The target is the bacterial sulfur reduction protein DsrE.

Target sequence: MAHRKLGLLLSTAPSHPSVETVIQLAHAALRCGVVVYLYLIDEGVKMATDSRYLSLIDAGAKLSVCAYGCQQRGISTAMVDSRISLSGLVVLSGIIDGCDRFLAFT

Starting antibody Fv, with VH and VL each numbered sequentially: VH: EVTLKESGPALVKPTQTLTLTCTFSGFSLSTSGISVGWIRQPPGKALEWLANIFSDGTKYYNPSLKNRLTISKDTSKNQVVLTMTNMDPVDTATYYCARIYSGAFDVWGQGTMVTVSS VL: DIQMTQSPSSLSASVGDRVTITCLASEDIDDDLAWYQQKPGKAPKLLIYAASKLQSGVPSRFSGSGSGTDYTLTISSLQPEDFATYYCQQTLPIPRTFGGGTKVEIK

Predicted complex (target, then binder):
């Protein structure tokens, strides 16, 4: 059976309530065998070093962080785990086009 | 140096509950997105993932065994505990604990052989 | 569940030979694949993650390649210490599943 793909976009800072929603939704989808793509953009790039976000790497999520957003906010590429893709809008477009469902949290 | 070691009984009777403890050093479950999991290998057979637990308490279970497994951690003791209920002779295997890295297991314990028989 | 099929189940080779082992996933796993080495009586050891990335401390004669459903582990020049069983594992969806193994024997 082909596995479904869920794309998630997170643009809010670590203190925002939507972060917990996204993290729990990602884990719930992963427990159901859904392939999860999570793209961090804008203030969401601050999650790149957050332990909740990092736990998704080992849970099997495909993680991307906007490279421009990191540059604008002084987040060093050396601070981002090498398993996370530092990406641009082409990658985000691919996630939107390639996933069965896409949800944005703004 | 990162190390993990499994401890628990070598022999269990059918229907009993197995409790295994993984004691590790060289890393902590308190401060990072680290995960520790359990894998078993029946003699001469393939590896089977059982469960894992993350530093934030998030737990994953193999769906085929979910009703029989409970995983927990004691961060202060650097331990992860697995219980498996209603043991059967087909559950005879070497049980490993391991640290998870990108969904893969990058450091393994030596394993402990558990035999289920009357 | 994603099934992982390894081939061959066993092979014999001489020291210095180039050895290839294949792993076929039942569906696209997008390079989320690991390779392990297991010697008799020992725990598995991670060799390769993310299909092609070499784990720290693993000799450069080991390499991984492939994409989609088809993946290969290559040992460029077999050494006496490489006598072992090799397993692939997909790391994409739960449950985490392993191949049946490939036993490499020295002639």
């Amino acid at each position: 059976m082909a596995h479904r793909k869920l794309g998630l976009l997170l643009s809010t800072a670590p203190s925002h309530p939507s972060v917990e929603t996204v993290i729990q939704l990602a884990h719930a989808a992963l427990r159901c065998g859904v392939v999860v793509y999570l793209y961090l953009i804008d203030e969401g790039v601050k999650m790149a070093t957050d332990s909740r976000y990092l736990s998704l790497i080992d849970a099997g999520a495909k993680l991307s962080v906007c490279a421009y957003g990191c540059q604008q906010r002084g987040i060093s590429t050396a601070m981002v785990d090498s398993r996370i893709s530092l990406s641009g809008l082409v990658v985000l477009s691919g996630i939107i086009d390639g996933c069965d469902r896409f949800l944005a949290f703004t | 140096e990162v190390t993990l070691k499994e401890s628990g009984p070598a022999l269990v009777k059918p229907t009993q509950t197995l409790t295994l403890t993984c004691t590790f050093s060289g890393f902590s479950l308190s401060t990072s997105g680290i995960s520790v999991g359990w894998i078993r290998q029946p003699p001469g057979k393939a590896l089977e993932w059982l469960a894992n637990i993350f530093s934030d308490g998030t737990k994953y279970y193999n769906p085929s065994l979910k009703n029989r497994l409970t995983i927990s951690k004691d961060t202060s003791k650097n331990q992860v505990v697995l219980t498996m209920t209603n043991m059967d002779p087909v559950d005879t295997a070497t049980y490993y604990c391991a640290r998870i890295y990108s969904g893969a297991f990058d450091v393994w314990g030596q394993g402990t052989m558990v035999t289920v028989s009357s | 569940d994603i099934q992982m099929t390894q081939s061959p189940s066993s092979l014999s080779a001489s020291v210095g030979d180039r050895v290839t082992i294949t792993c076929l996933a039942s569906e696209d796993i997008d390079d989320d694949l690991a390779w392990y080495q297991q010697k008799p009586g020992k725990a598995p050891k991670l060799l390769i993650y993310a299909a092609s990335k070499l784990q720290s401390g693993v000799p450069s004669r080991f390499s991984g390649s492939g994409s989609g459903t088809d993946y290969t582990l290559t040992i460029s020049s077999l050494q006496p210490e490489d006598f072992a069983t090799y397993y692939c594992q997909q790391t994409l969806p739960i449950p985490r599943t392993f191949g049946g193994g490939t036993k490499v024997e020295i002639k």

Every structure and binding outcome described here is computed, and none has been measured.

## Design 1: VH Thr58Tyr

With VH Thr58Tyr, in CDR-H2, predicted affinity rises. The model cannot place the starting antibody reliably, but this design settles on the target with Tyr58 against His27 of a DsrE helix. An aromatic ring reaches farther than threonine and offers histidine a broad face, which may help anchor the loop. This design becomes the running best.

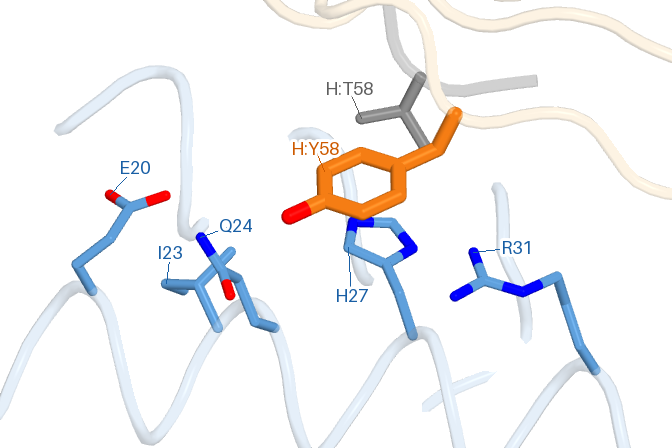
VH Thr58Tyr near target Glu20, Ile23, Gln24 and His27, with the old side chain gray, the new one orange and target residues blue. Dashes in these pictures mark polar contacts in a single prediction; the description keeps to bonds found in a majority of the models.

## Design 2: VH Tyr58Asn and Ser102Leu

Pairing VH Tyr58Asn with VH Ser102Leu, in CDR-H3, gives a design expected to be a weaker binder. In the running best, Tyr58 rests on target His27, while Ser102 makes a backbone hydrogen bond to target Asp58 and both touches and hydrogen-bonds to target Arg83. The variant has no dependable placement. Losing either the ring or the serine hydroxyl could be responsible, and neither replacement is kept.

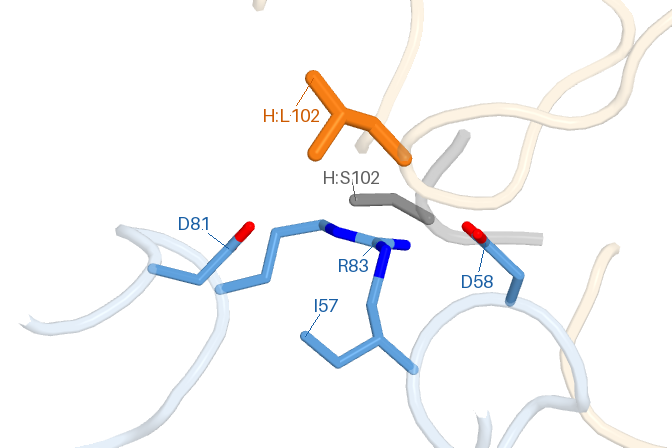
VH Ser102Leu with target Ile57, Asp58, Asp81 and Arg83.

## Design 3: VH Ser102Phe and VL Leu92Arg

VH Ser102Phe together with VL Leu92Arg, in CDR-L3, comes out far behind in the prediction. The model no longer settles on a binding position. Phenylalanine cannot reproduce the serine's hydrogen bond to target Arg83. Leu92 lies against target Val35 and Lys62, so arginine there would bring a positive charge close to another. Either change could do the damage, and both are dropped.

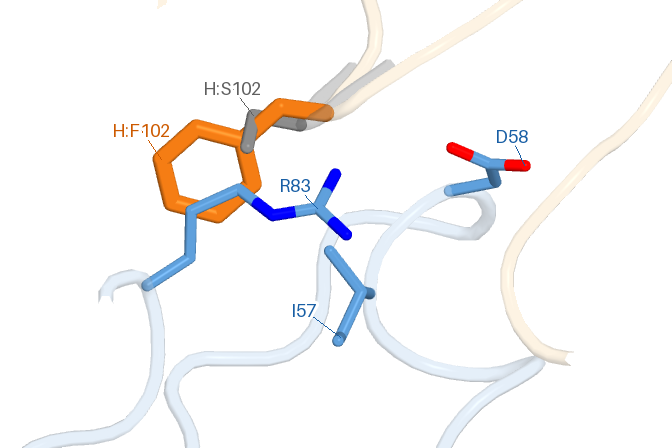
VH Ser102Phe beside target Ile57, Asp58 and Arg83.

## Design 4: VH Tyr58Phe and Tyr60Phe

After the CDR-H2 replacements VH Tyr58Phe and Tyr60Phe, predicted affinity falls sharply. In the running best, Tyr58 contacts target His27, and Tyr60 hydrogen-bonds to that histidine while nestling among it and target Leu30, Arg31 and Ala59. Removing just two hydroxyls leaves the complex uncertain. The Tyr60 hydrogen bond is a plausible cause, although the replacements are not separated here. Both tyrosines stay.

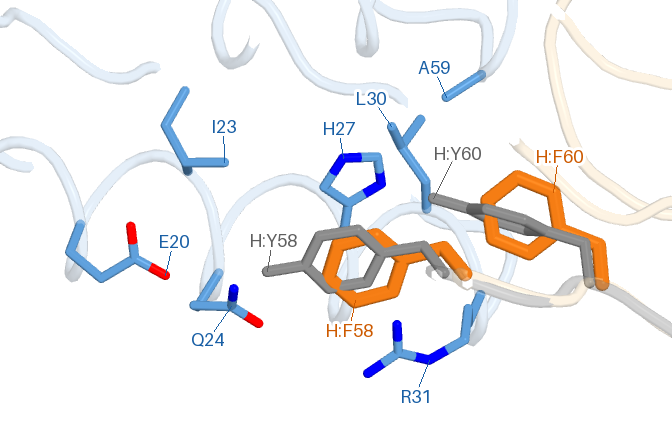
VH Tyr58Phe and Tyr60Phe among target residues including Glu20, His27, Leu30, Arg31 and Ala59.

## Design 5: VH Tyr60Phe and VL Arg96Leu

Combining VH Tyr60Phe with VL Arg96Leu makes the antibody far less likely to bind, by the model. Arg96, in CDR-L3, hydrogen-bonds to the backbone of target Asp58 and Ala59, which a leucine side chain cannot do. The hydroxyl that links Tyr60 to target His27 also goes, and no convincing arrangement emerges. Hydrophobic bulk seems a poor substitute for at least one of these polar groups. The running best is unchanged.

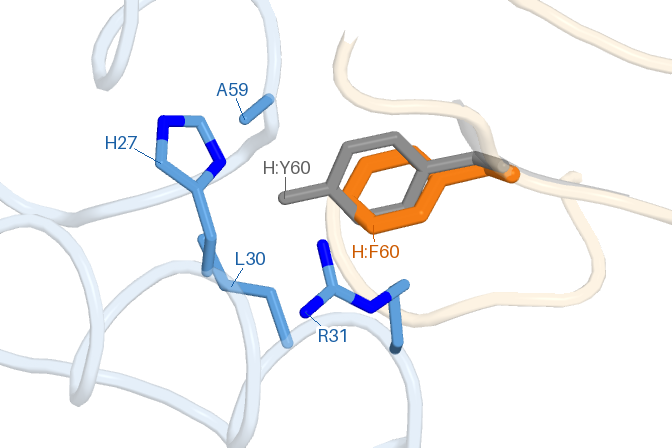
VH Tyr60Phe, laid onto the earlier design's pose, with target His27, Leu30, Arg31 and Ala59.

## Design 6: VL Pro93Val

The design with VL Pro93Val, in CDR-L3, is predicted to bind more tightly. Proline touches target His3, and valine keeps that contact while also reaching target Gly33.

Elsewhere, VH Tyr58 gains a hydrogen bond to target Glu20, and VH Gly103 forms one with target Asp58, backbone to backbone. VL Asp30 loses a backbone hydrogen bond to target Lys62, and VL Ile94 eases off target Arg31. Releasing proline's constraint on the loop may let the whole antibody seat a little differently. Val93 is carried forward.

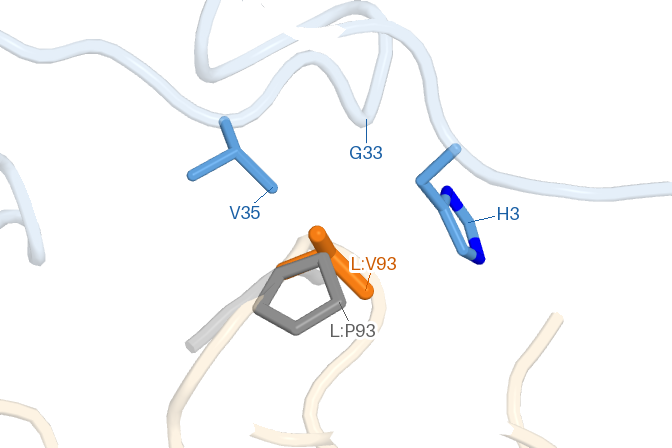
VL Pro93Val with target His3, Gly33 and Val35.

## Design 7: VH Ser55Asn and Asp56His

The neighbouring CDR-H2 replacements VH Ser55Asn and Asp56His come out ahead in the prediction. VH Ser55 only grazes target Ser55, and asparagine remains peripheral, brushing target Ser51 and Ser55. VH Asp56 touches and hydrogen-bonds to target Ser55, whereas histidine hydrogen-bonds to target Ser51 and lies against both it and Arg52. The imidazole may suit this helix because it combines a polar group with a flat packing surface. Neither replacement is tested alone, and both join the running best.

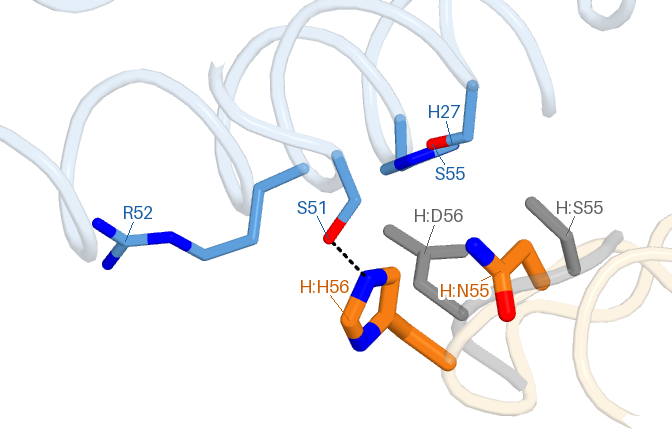
VH Ser55Asn and Asp56His near target Ser51, Arg52 and Ser55.

## Design 8: VL Leu92Tyr

VL Leu92Tyr is expected to give a stronger binder. In the running best, leucine contacts only target Val35. Tyrosine covers target Lys62 as well, though VL Glu27 slips away from target His3. A ring can lie along lysine's hydrocarbon stem without adding a like charge, which may explain why tyrosine fits here while the design containing arginine fares poorly. Tyr92 is kept.

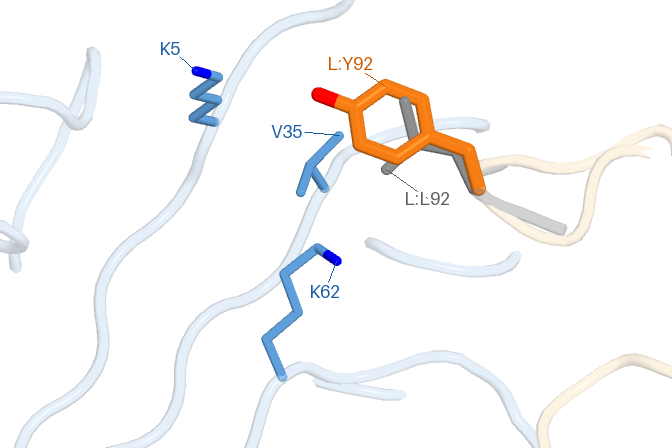
VL Leu92Tyr beside target Lys5, Val35 and Lys62.

## Design 9: VH Ile100Thr

With VH Ile100Thr, in CDR-H3, predicted affinity falls. Both side chains rest against target Asp58, but the variant loses the backbone hydrogen bond between that residue and VH Gly103. It also loses a hydrogen bond that VH Asn55 by now makes to target Ser55.

New contacts do not compensate: VH Ser32 meets target Ser51 and Leu54, and VL Glu27 hydrogen-bonds to the backbone of target His3. The larger isoleucine may help hold CDR-H3 in position, and it is retained.

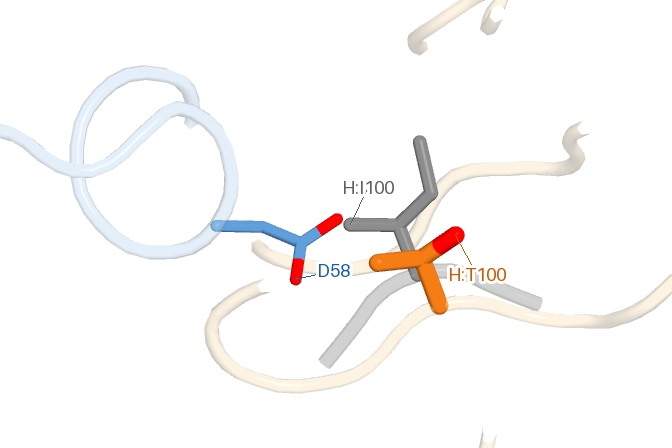
VH Ile100Thr with target Asp58.

## Design 10: VH Tyr60Gln

VH Tyr60Gln on its own is predicted to bind much more weakly. The model loses its hold on where the antibody sits. Glutamine can form hydrogen bonds, but it lacks the rigid ring that tyrosine sets among target His27, Leu30, Arg31 and Ala59. Taken with the phenylalanine designs, this suggests that the site needs ring and hydroxyl together. Tyr60 stays.

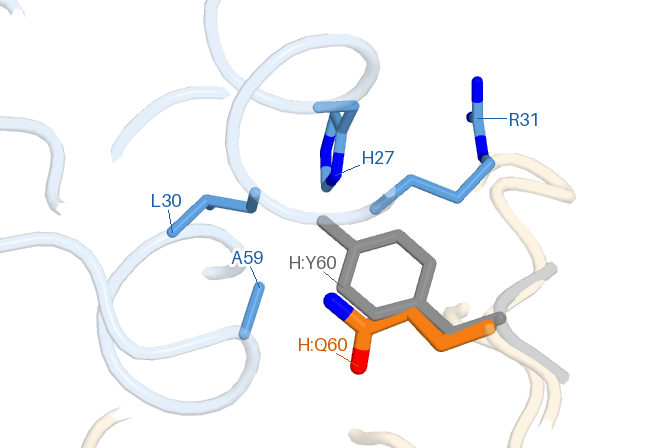
VH Tyr60Gln, superimposed on the earlier design's pose, among target His27, Leu30, Arg31 and Ala59.

## Design 11: VH Tyr60Gln and Tyr101Lys

When VH Tyr60Gln is joined by VH Tyr101Lys, the design again comes out far behind in the prediction. Its placement is unresolved. Tyr101, in CDR-H3, leans on target Arg83, where lysine could introduce charge repulsion. Since Tyr60Gln alone is already so damaging, however, the result says little about position 101. Both replacements are discarded.

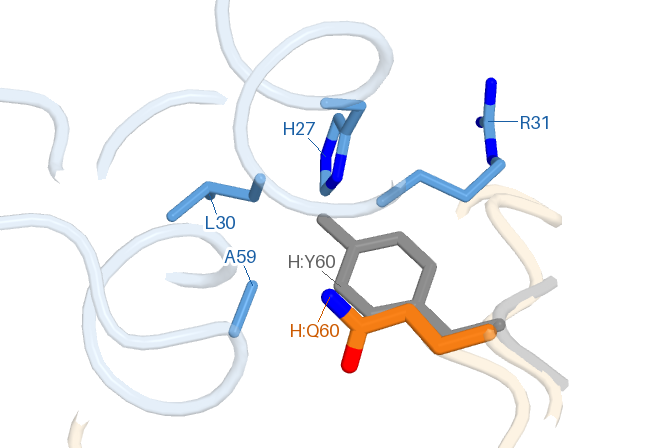
VH Tyr60Gln from this variant, overlaid on the earlier design's pose, with target His27, Leu30, Arg31 and Ala59.

## Design 12: VH Ser102Trp and VL Asp30Gln

A design carrying VH Ser102Trp and VL Asp30Gln is less likely to bind, by the model. Tryptophan preserves the backbone hydrogen bond to target Asp58, but trades the hydrogen bond to target Arg83 for packing. In CDR-L1, Asp30 gives up its contact and salt bridge with target Lys62, and glutamine hydrogen-bonds to target Tyr37 instead.

The hydrogen bonds from VH Asn55 and Gly103 also disappear, while VL Glu27 gains one to the backbone of target His3. The lost polar interactions probably outweigh the gains, though the cost cannot be assigned to one replacement. Neither is kept.

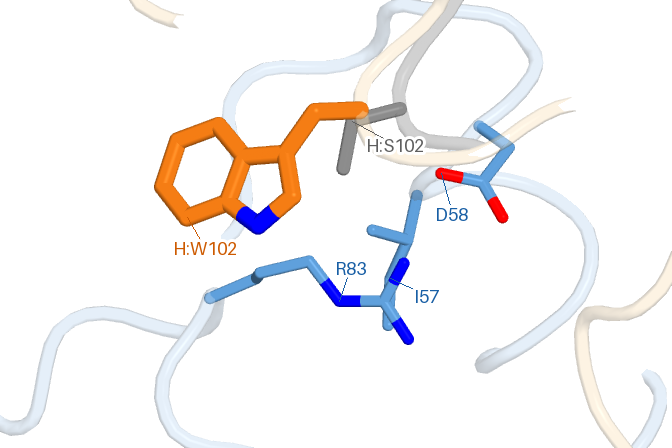
VH Ser102Trp near target Ile57, Asp58 and Arg83.

## Design 13: VL Ile94Val

VL Ile94Val, in CDR-L3, leaves predicted affinity about the same. Either side chain only skims target Leu30, Arg31 and Gly33, so isoleucine's extra carbon appears to contribute little. VL Glu27 picks up packing and a hydrogen bond with target His3, to no evident benefit. The running best keeps isoleucine.

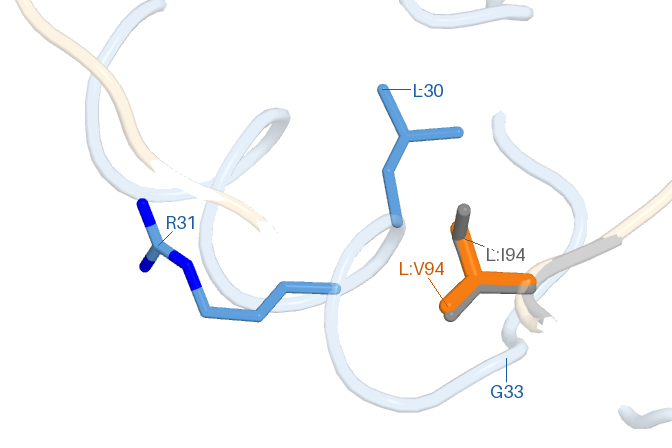
VL Ile94Val with target Leu30, Arg31 and Gly33.

## Design 14: VH Phe54Arg

VH Phe54Arg, in CDR-H2, is expected to make a much weaker binder. Phenylalanine sits against target Asp58 and Ala59, and with arginine the model finds no reliable complex. A nearby aspartate might seem to invite a positive charge, but this spot apparently depends on a flat, nonpolar surface. Phe54 remains.

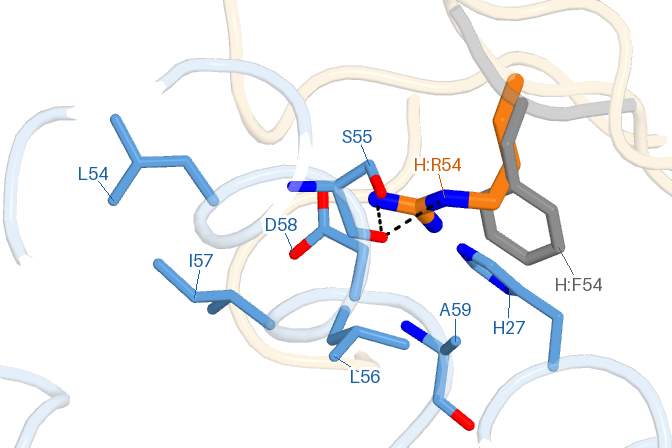
VH Phe54Arg among target residues including His27, Ser55, Asp58 and Ala59.

## Design 15: VH Gly103Ala and VL Ile94Val

With VH Gly103Ala and VL Ile94Val together, predicted affinity rises. Alanine keeps glycine's backbone-to-backbone hydrogen bond with target Asp58, and Val94 now settles against target Arg31, which isoleucine only brushes. Because Ile94Val alone makes little difference, the gain probably comes from Ala103 or from the combination. Alanine adds no new contact to explain it, but may steady CDR-H3 by restricting its backbone. Both replacements are kept.

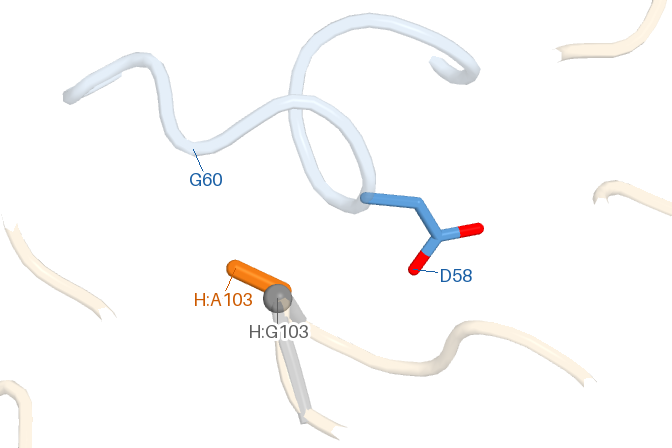
VH Gly103Ala beside target Asp58 and Gly60.

## The resulting antibody

Design 15 is the best overall. It comes out far ahead of the starting antibody in the prediction, and its interface is modelled with confidence. It carries VH Ser55Asn, Asp56His, Thr58Tyr and Gly103Ala, with VL Leu92Tyr, Pro93Val and Ile94Val.

Final sequence: VH: EVTLKESGPALVKPTQTLTLTCTFSGFSLSTSGISVGWIRQPPGKALEWLANIFNHGYKYYNPSLKNRLTISKDTSKNQVVLTMTNMDPVDTATYYCARIYSAAFDVWGQGTMVTVSS VL: DIQMTQSPSSLSASVGDRVTITCLASEDIDDDLAWYQQKPGKAPKLLIYAASKLQSGVPSRFSGSGSGTDYTLTISSLQPEDFATYYCQQTYVVPRTFGGGTKVEIK

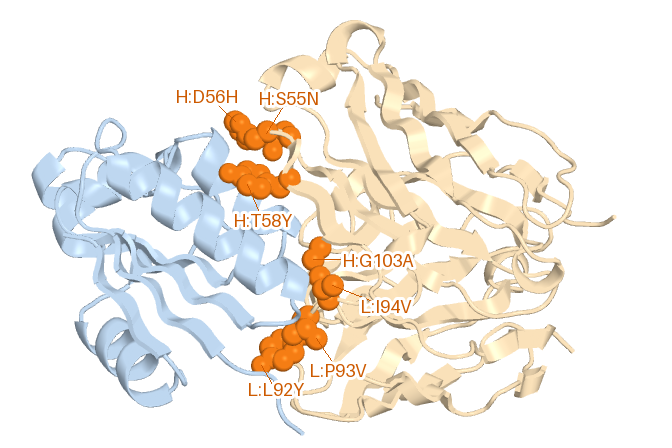
The whole final complex, with DsrE pale blue, the antibody pale orange and side chains that differ from the start as orange spheres.

## What DsrE wants from a binder

The predictions favor an aromatic CDR-H2 against the target's helices. VH Tyr58 and Tyr60 pack around target His27 and hydrogen-bond to Glu20 and His27 respectively, while VH Phe54 covers target Asp58 and Ala59. The polar pair VH Asn55 and His56 suits the neighbouring target Ser51, Arg52 and Ser55.

In CDR-H3, they favor a loop that holds its backbone against target Asp58, with hydrophobic Ile100 and small residues at 102 and 103. VH Tyr101 and Ser102 meet target Arg83.

In VL, they favor an uncharged aromatic at 92 over target Val35 and Lys62, and valine at 93 beside target His3 and Gly33. The best model also retains acidic Asp30 and Asp32 in salt bridges with target Lys62, and Arg96 as a hydrogen-bond donor to the backbone of target Ala59.

The clearest changes to avoid, each predicted to weaken binding on its own, are arginine at VH 54, glutamine at VH 60 and threonine at VH 100. Removing the CDR-H2 tyrosine hydroxyls, enlarging VH Ser102, putting arginine at VL 92, and neutralizing VL Asp30 or Arg96 also look unfavorable, although that evidence comes only from paired replacements.